# Fitting a minibinder to the JetD C-terminal domain

The binder covers a surface made of a strand, neighboring helices and loops, and the N-terminal segment of its target, a Wadjet protein JetD C-terminal domain-containing protein from Betaproteobacteria.

Target sequence: MTIGIRRVFITENEINFLALPNVLAAMAVFGSGYGWEALARSRWLDRCVIHYWGDIDTHGFAILDQLRSHFPHVSSLLMDRATLEAHTAFWGREDKPQRNDLYRLTPEESDLYDALRDNRIREGLRLEQEHLGFGWVRERIDQL

Starting minibinder, 75 residues: DERIRREEKNKGDTFAVEEVKFKNGDLIAKSLINDKVQYTAALKKDKNGKPYSELYDSNGKFVAKLPGFEFRPEI

The two are predicted to dock like this:
């Protein structure tokens, strides 16, 4: 199999990526929720750099954890404490949070997930990916 | 059929996405570097109207079908 894709962005919602150098020759995969089994059969992804960008909420981290059960090298994108704190005007409430232990998160991801799950910042806190500022997203993608 | 090409030059290379929207609603998109196809993605709907995507490599060989996901070339 000869495929020229080396970088893949996986997001829960359709978003427009900027025409930035780090996204050139990349692919975006848009999906809804937890249906990753078909993607997991795509072993060509083992050779790609994979970025997952989900909502900053309990379900977004649960999806990241599940994706890592298939592709351990996935890194999260824009799902960090700094991103959350930079967008306080858009903080919202997660409708049906989940509280499971997640074992495939980095220490920083786990700290944020635990804080969201345990309401240490605000009850049911969430920040949806669609609310992130254009310049904030551009700066982070430029650093990849 | 509607045809769109977007391109950008970066570090001496030309990166492009070519899209074709067919009247039946299918979208075919190619990602190119210096006019060489890197991959092709097809967005389609099944008989129940649910979206799915097909991915083809640089030689046009089928790679994957992803029910419930959409492949989209980016520039």
């Amino acid at each position: 199999m000869t495929i020229g894709i080396r970088r893949v962005f996986i997001t829960e919602n359709e978003i427009n990526f900027l025409a930035l150098p780090n996204v050139l020759a990349a692919m975006a995969v848009f999906g809804s929720g937890y249906g990753w089994e078909a993607l997991a059969r795509s072993r060509w992804l083992d050779r790609c750099v994979i970025h997952y960008w989900g909502d900053i909420d309990t379900h977004g981290f649960a999806i990241l954890d599940q994706l890592r059960s298939h592709f351990p090298h996935v890194s999260s994108l824009l799902m960090d404490r700094a991103t959350l704190e930079a967008h306080t005007a858009f903080w919202g409430r997660e409708d049906k949070p989940q509280r499971n232990d997640l074992y495939r998160l980095t220490p920083e991801e786990s700290d944020l997930y635990d804080a969201l799950r345990d309401n240490r910042i605000r009850e049911g806190l969430r920040l949806e990916q669609e609310h992130l500022g254009f310049g904030w997203v551009r700066e982070r993608i430029d650093q990849l | 059929d509607e045809r769109i090409r977007r391109e950008e030059k970066n570090k001496g290379d030309t990166f492009a996405v070519e899209e074709v929207k067919f009247k039946n609603g299918d979208l075919i998109a190619k990602s190119l570097i210096n006019d060489k196809v890197q991959y092709t993605a097809a967005l389609k709907k099944d008989k129940n109207g649910k979206p799915y995507s097909e991915l083809y490599d640089s030689n046009g060989k089928f790679v994957a079908k992803l029910p419930g996901f959409e492949f989209r070339p980016e520039i």

All structures and binding effects here are computed, and none is measured. Each variant changes the incumbent, the best binder so far, and is compared with it.

## Variant 1

The first change is glycine 68 to leucine, in a loop of a starting binder that cannot be placed reliably on the target. The variant ranks lower. Its placement is also uncertain, so contacts offer no explanation.

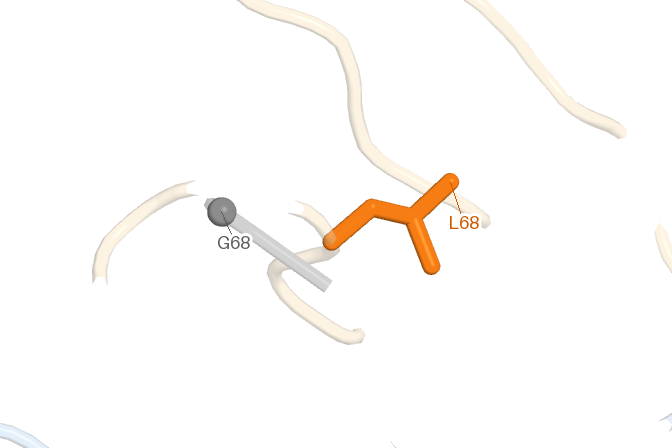
Glycine 68 to leucine, with the old side chain gray and the new orange; target residues, blue in close-ups, are too distant to appear here. These views use one predicted model apiece and draw its polar contacts as dashes; the text goes by what most predictions agree on, which may be fewer bonds.

## Variant 2

Another loop position without assignable contacts changes, aspartate 57 to arginine. This is computed to be unfavorable. There is still no dependable pose to interpret.

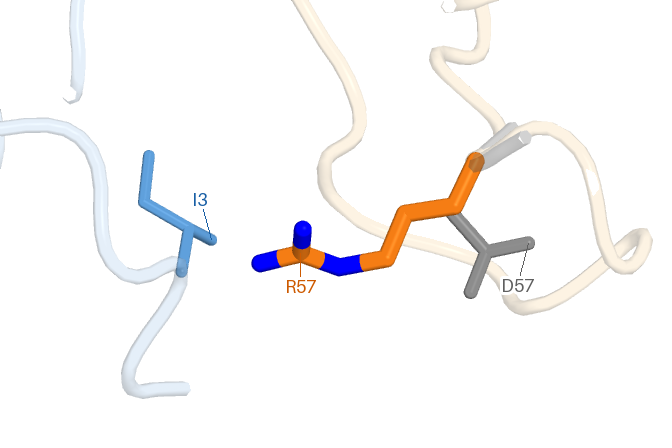
Aspartate 57 to arginine, with target Ile3.

## Variant 3

Two strand residues with undefined contacts change together: phenylalanine 15 to tyrosine and alanine 64 to aspartate. The variant ranks far higher and becomes the incumbent.

The binder now has a credible pose. Its Tyr15 rests against target Leu24 and Ala25, while its Asp64 contacts and hydrogen-bonds to target Ser42 and Trp44. A carboxylate can accept bonds from hydroxyl and indole groups as alanine cannot, which may help fix the pose, but neither change is tested alone.

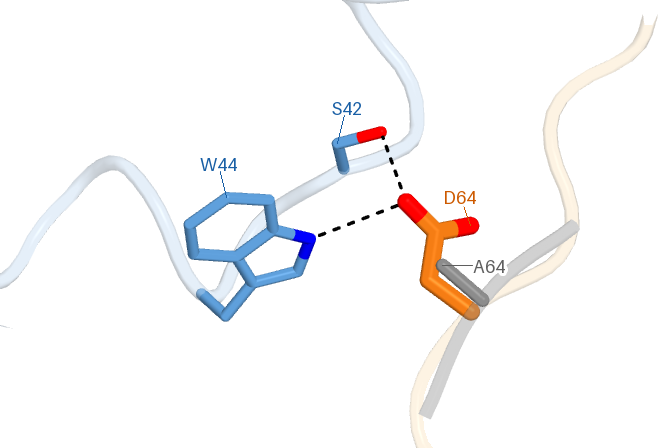
Alanine 64 to aspartate, with target Ser42 and Trp44.

## Variant 4

In strand 7, the change is arginine 72 to glutamate. The arginine forms a salt bridge with target Glu14, lies against Phe30 and pairs its backbone with Ala28. The result is computed to be strongly unfavorable. The pose becomes uncertain, plausibly because attraction to Glu14 turns into repulsion.

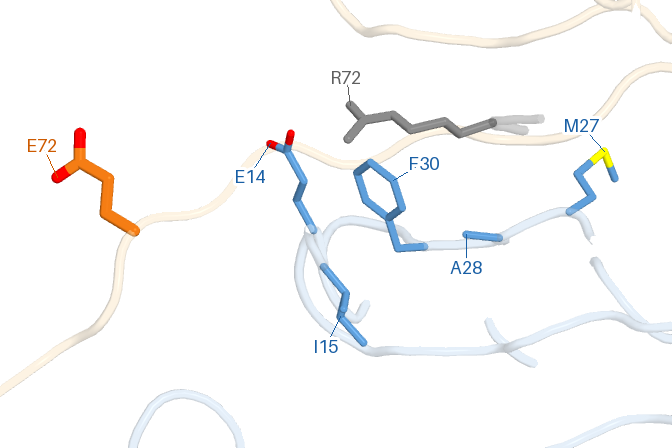
Arginine 72 to glutamate, with target Glu14, Ala28 and Phe30.

## Variant 5

Serine 58 to alanine accompanies arginine 72 to lysine. The loop serine hydrogen-bonds to the backbone of target Thr2, and the arginine meets Glu14, Ala28 and Phe30. The pair ranks lower.

Ala58 only grazes Thr2, and Lys72 keeps just the backbone bond to Ala28. Positive charge alone apparently does not reproduce arginine's contacts, though either change could account for the drop.

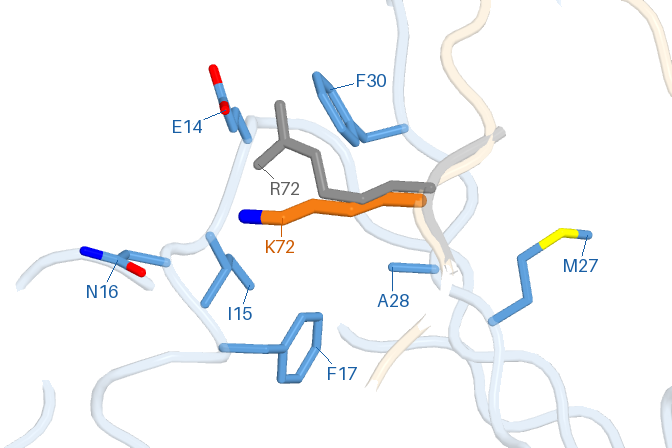
Arginine 72 to lysine, with target Glu14, Ala28 and Phe30.

## Variant 6

Leucine 55 to phenylalanine alters a strand 5 residue nestled among target Ile3, Ile5, Met27 and Trp44. It ranks far lower.

The ring touches the same residues, but binder Asp57 and Ser58 lose contacts with target Thr2, and binder Leu66 leaves target Ala38. The extra bulk probably pushes the surrounding interface apart.

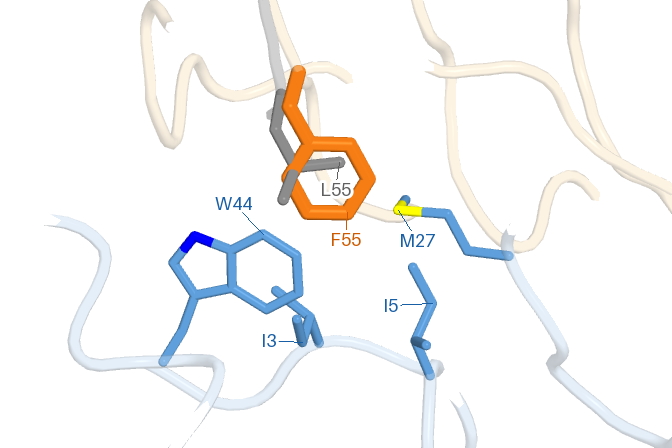
Leucine 55 to phenylalanine, with target Ile3, Ile5, Met27 and Trp44.

## Variant 7

Next is glutamate 70 to tyrosine, where strand 7 lies against target Phe30 and bonds to its backbone. The change is computed to be very unfavorable.

Tyr70 loses that bond and merely brushes target Met27, Ala28 and Val29. Binder Pro67 gains target Ala38, but contacts with target Thr2, Ile3 and Leu24 are lost. The ring may disturb the strand pairing.

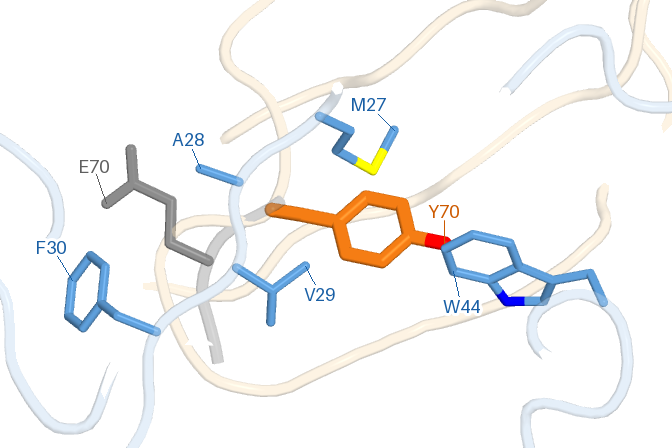
Glutamate 70 to tyrosine, with target Met27 through Phe30.

## Variant 8

Strand 4 receives tyrosine 39 to isoleucine. The tyrosine touches target Ile3, Ile5 and Met27 and hydrogen-bonds to the Ala26 backbone. This variant ranks much lower.

Isoleucine retains the hydrophobic partners but cannot make the bond, and binder Leu55 loses target Ile5. Tyrosine's reach, its hydroxyl or both seem to matter.

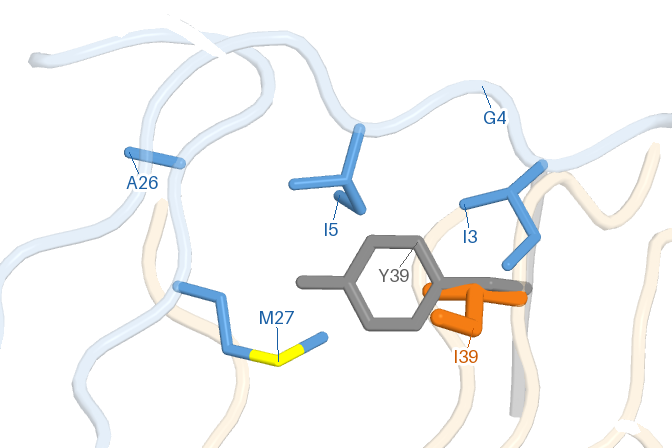
Tyrosine 39 to isoleucine, with target Ile3, Ile5, Ala26 and Met27.

## Variant 9

Tyrosine 15 to leucine comes with aspartate 64 to isoleucine. The tyrosine covers target Leu24 and Ala25, and the aspartate bonds to Ser42 and Trp44. Together the changes rank far lower.

Leu15 keeps only Leu24, Ile64 makes glancing contacts without hydrogen bonds, and the pose shifts. This fits an anchoring role for Asp64, although the two positions again change together.

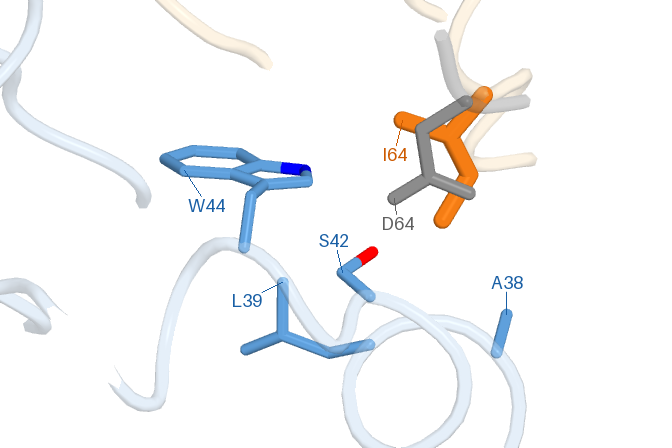
Aspartate 64 to isoleucine, with target Ala38, Leu39, Ser42 and Trp44.

## Variant 10

In the binder's tail, the change is glutamate 74 to leucine. The glutamate contacts target Phe17, Ala26 and Ala28, with a backbone bond to Ala26. Leucine is computed to be favorable and joins Tyr15 and Asp64 in the incumbent.

It preserves the bond and settles among target Phe9, Leu20, Val23, Ala26 and Met27, a nonpolar pocket that probably suits it better than a carboxylate. Nearby, binder Arg72 gains a hydrogen bond to the backbone of target Phe17.

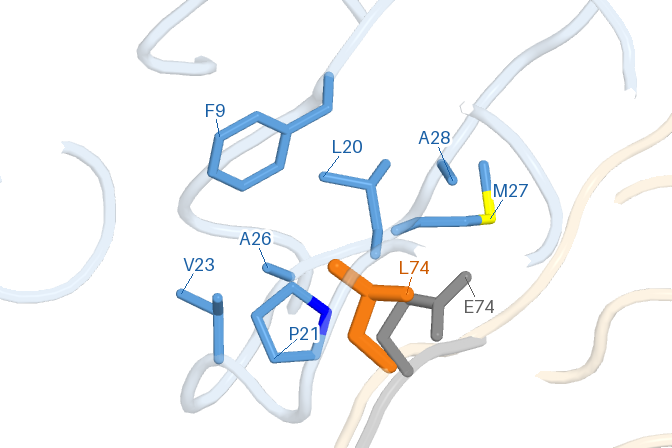
Glutamate 74 to leucine, with target Phe9, Leu20, Val23, Ala26 and Met27.

## Variant 11

Proline 67 to tryptophan replaces a strand 6 residue resting on target Tyr34. The ranking hardly moves. Tryptophan finds no lasting partner, suggesting that the proline's contact contributes little, and the incumbent stays.

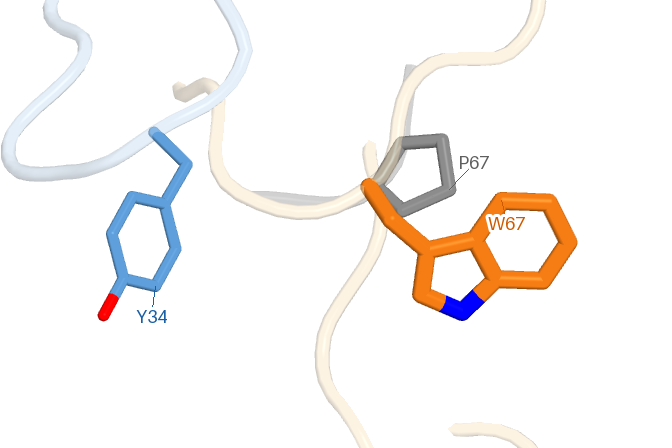
Proline 67 to tryptophan, with target Tyr34.

## Variant 12

Leucine 55 to serine is paired with leucine 74 to serine. The first leucine occupies the target patch around Ile3 and Trp44, the second the pocket around Phe9 and Leu20. The combination is computed to be strongly unfavorable. No reliable pose remains, presumably because small polar side chains fill hydrophobic sites poorly, but their separate costs are unknown.

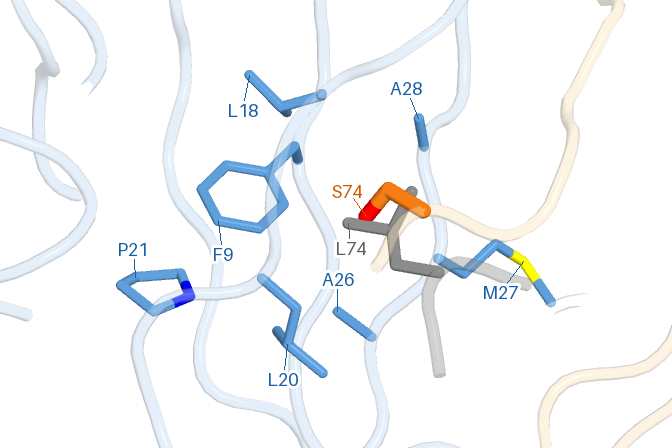
Leucine 74 to serine, with target Phe9, Leu20 and Met27.

## Variant 13

Here the change is glutamate 70 to tryptophan. The glutamate now touches target Phe17 and Phe30, bonds to the Phe30 backbone and sits near the like charge of Glu14. Tryptophan ranks far lower.

Local packing and the bond survive, but binder Gln38 loses target Gly4 and binder Leu55 loses target Met27. As with tyrosine, a large ring here may unsettle the wider interface, outweighing any relief of repulsion.

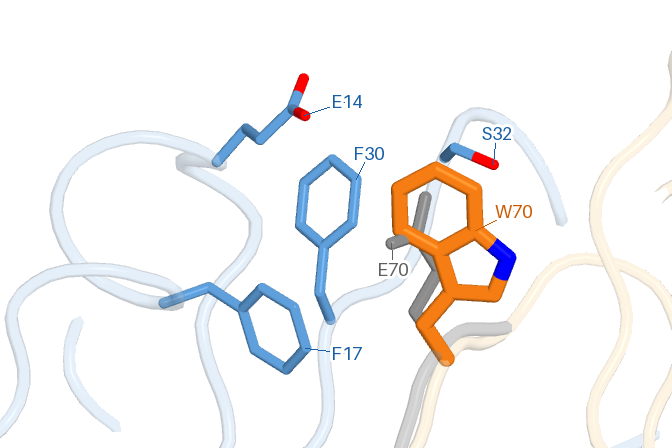
Glutamate 70 to tryptophan, with target Glu14, Phe17 and Phe30.

## Variant 14

Isoleucine 33 to glutamine affects a strand 3 residue with no persistent target contact. The effect is computed to be about neutral. Glutamine finds no partner either, which likely explains this, and it is not carried forward.

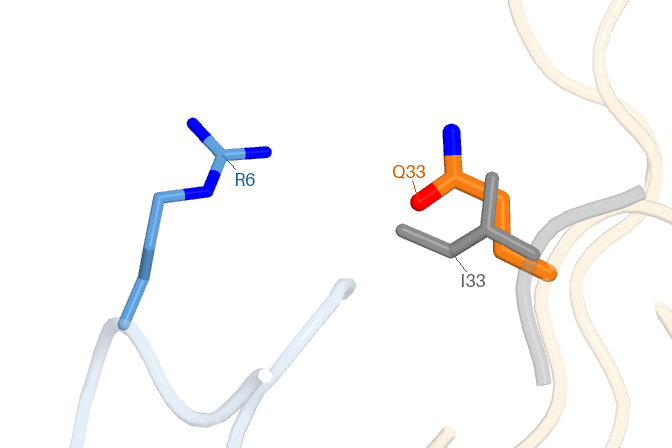
Isoleucine 33 to glutamine, with target Arg6.

## Variant 15

Aspartate 57 to alanine shortens a loop side chain that skims target Thr2 and Ile3. The variant ranks about level with the incumbent, which stays. Alanine touches target Met1, apparently exchanging one marginal contact for another.

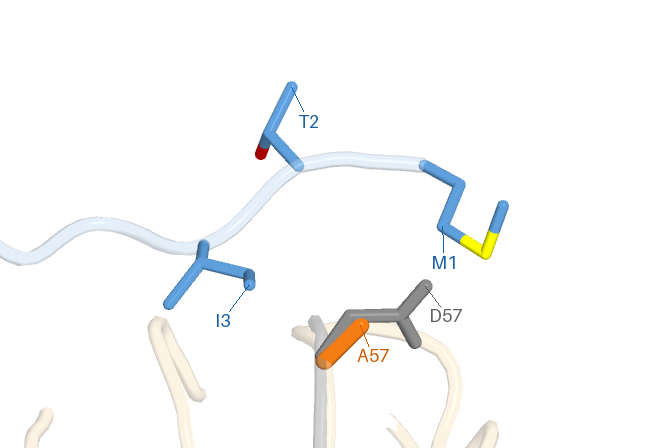
Aspartate 57 to alanine, with target Met1, Thr2 and Ile3.

## Variant 16

Strand 7 receives phenylalanine 69 to serine, where the ring sits among target Val29, Gly31, Trp36 and Leu39. This ranks lower.

Serine scarcely reaches target Phe30 and Gly31, and binder Gly68 loses its hydrogen bonds to target Ser32. The ring probably both covers a hydrophobic patch and steadies the adjacent backbone.

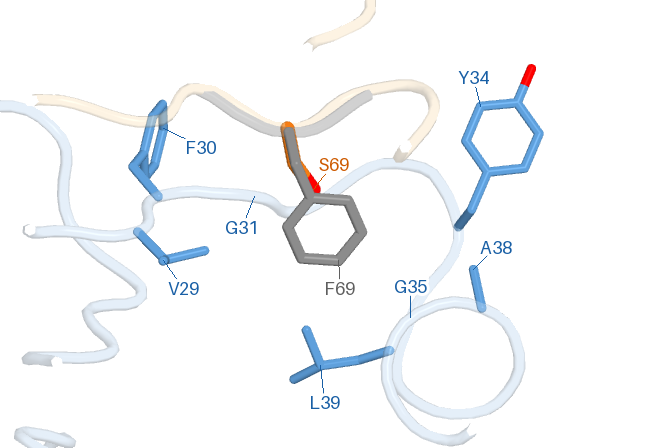
Phenylalanine 69 to serine, with target Val29, Gly31 and Leu39.

## Variant 17

Arginine 6 to lysine joins leucine 55 to valine. The arginine, in strand 1, hydrogen-bonds to target Asn22, while the leucine meets Ile3, Ile5, Met27 and Trp44. The pair is computed to be very unfavorable.

Lys6 has no stable contact, and Val55 loses Met27 and only brushes the others. Valine may be too short, although the missing Asn22 bond could also contribute.

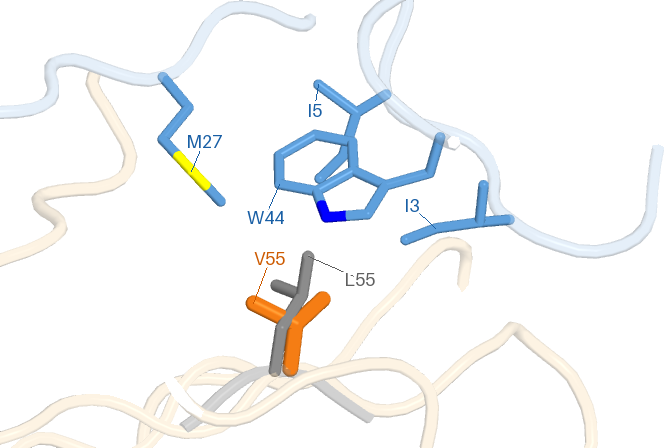
Leucine 55 to valine, with target Ile3, Ile5, Met27 and Trp44.

## Variant 18

Leucine 66 to glutamate changes a strand 6 residue lying against target Ala38. The rank is essentially unchanged, and leucine is kept. Glutamate contacts target Leu39 and hydrogen-bonds to Ser42, perhaps an even trade.

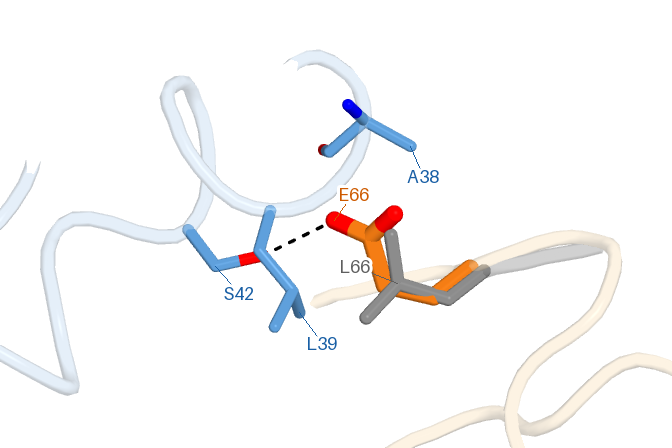
Leucine 66 to glutamate, with target Ala38, Leu39 and Ser42.

## The final design

Variant 10 is the best overall, carrying phenylalanine 15 to tyrosine, alanine 64 to aspartate and glutamate 74 to leucine. It ranks far higher than the start, and its interface is predicted with confidence.

Final sequence: DERIRREEKNKGDTYAVEEVKFKNGDLIAKSLINDKVQYTAALKKDKNGKPYSELYDSNGKFVDKLPGFEFRPLI

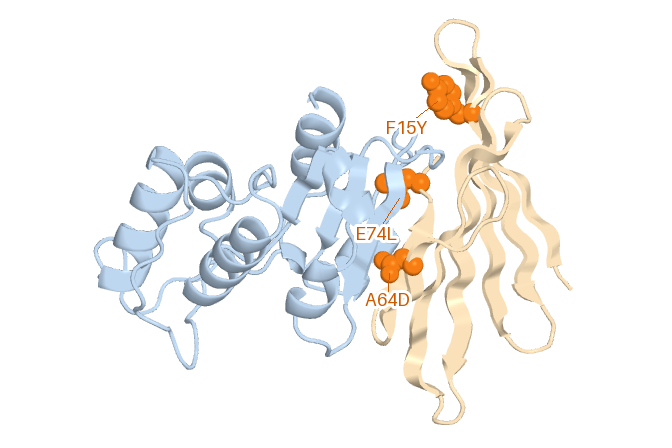
The final complex, with the target pale blue, the binder pale orange and side chains that differ from the start as orange spheres.

## What this target wants

The predictions favor a binder whose last strand and flanking loops pair with the target backbone at Ala26, Ala28, Phe30 and Ser32, supported by well-fitted hydrophobic side chains. Binder Leu74 fills the target's Phe9 and Leu20 pocket, binder Phe69 covers target Val29 and Trp36, and binder Tyr39 and Leu55 share the target's Ile3, Ile5 and Met27 patch.

Among polar contacts, they favor binder Asp64 facing target Ser42 and Trp44, though only tested jointly with binder Tyr15. They also favor binder Arg72, which meets target Glu14 earlier and bonds to the backbones of target Phe17, Leu18 and Leu20 in the final model.

On the binder, the predictions argue against large aromatics at 70, phenylalanine at 55, isoleucine at 39, serine at 69 and glutamate at 72 or 74. Smaller residues at 55 also fare badly, though only in paired changes. Hydrophobic character alone is not enough in these models: a side chain needs to fit its site while leaving the backbone pairing intact.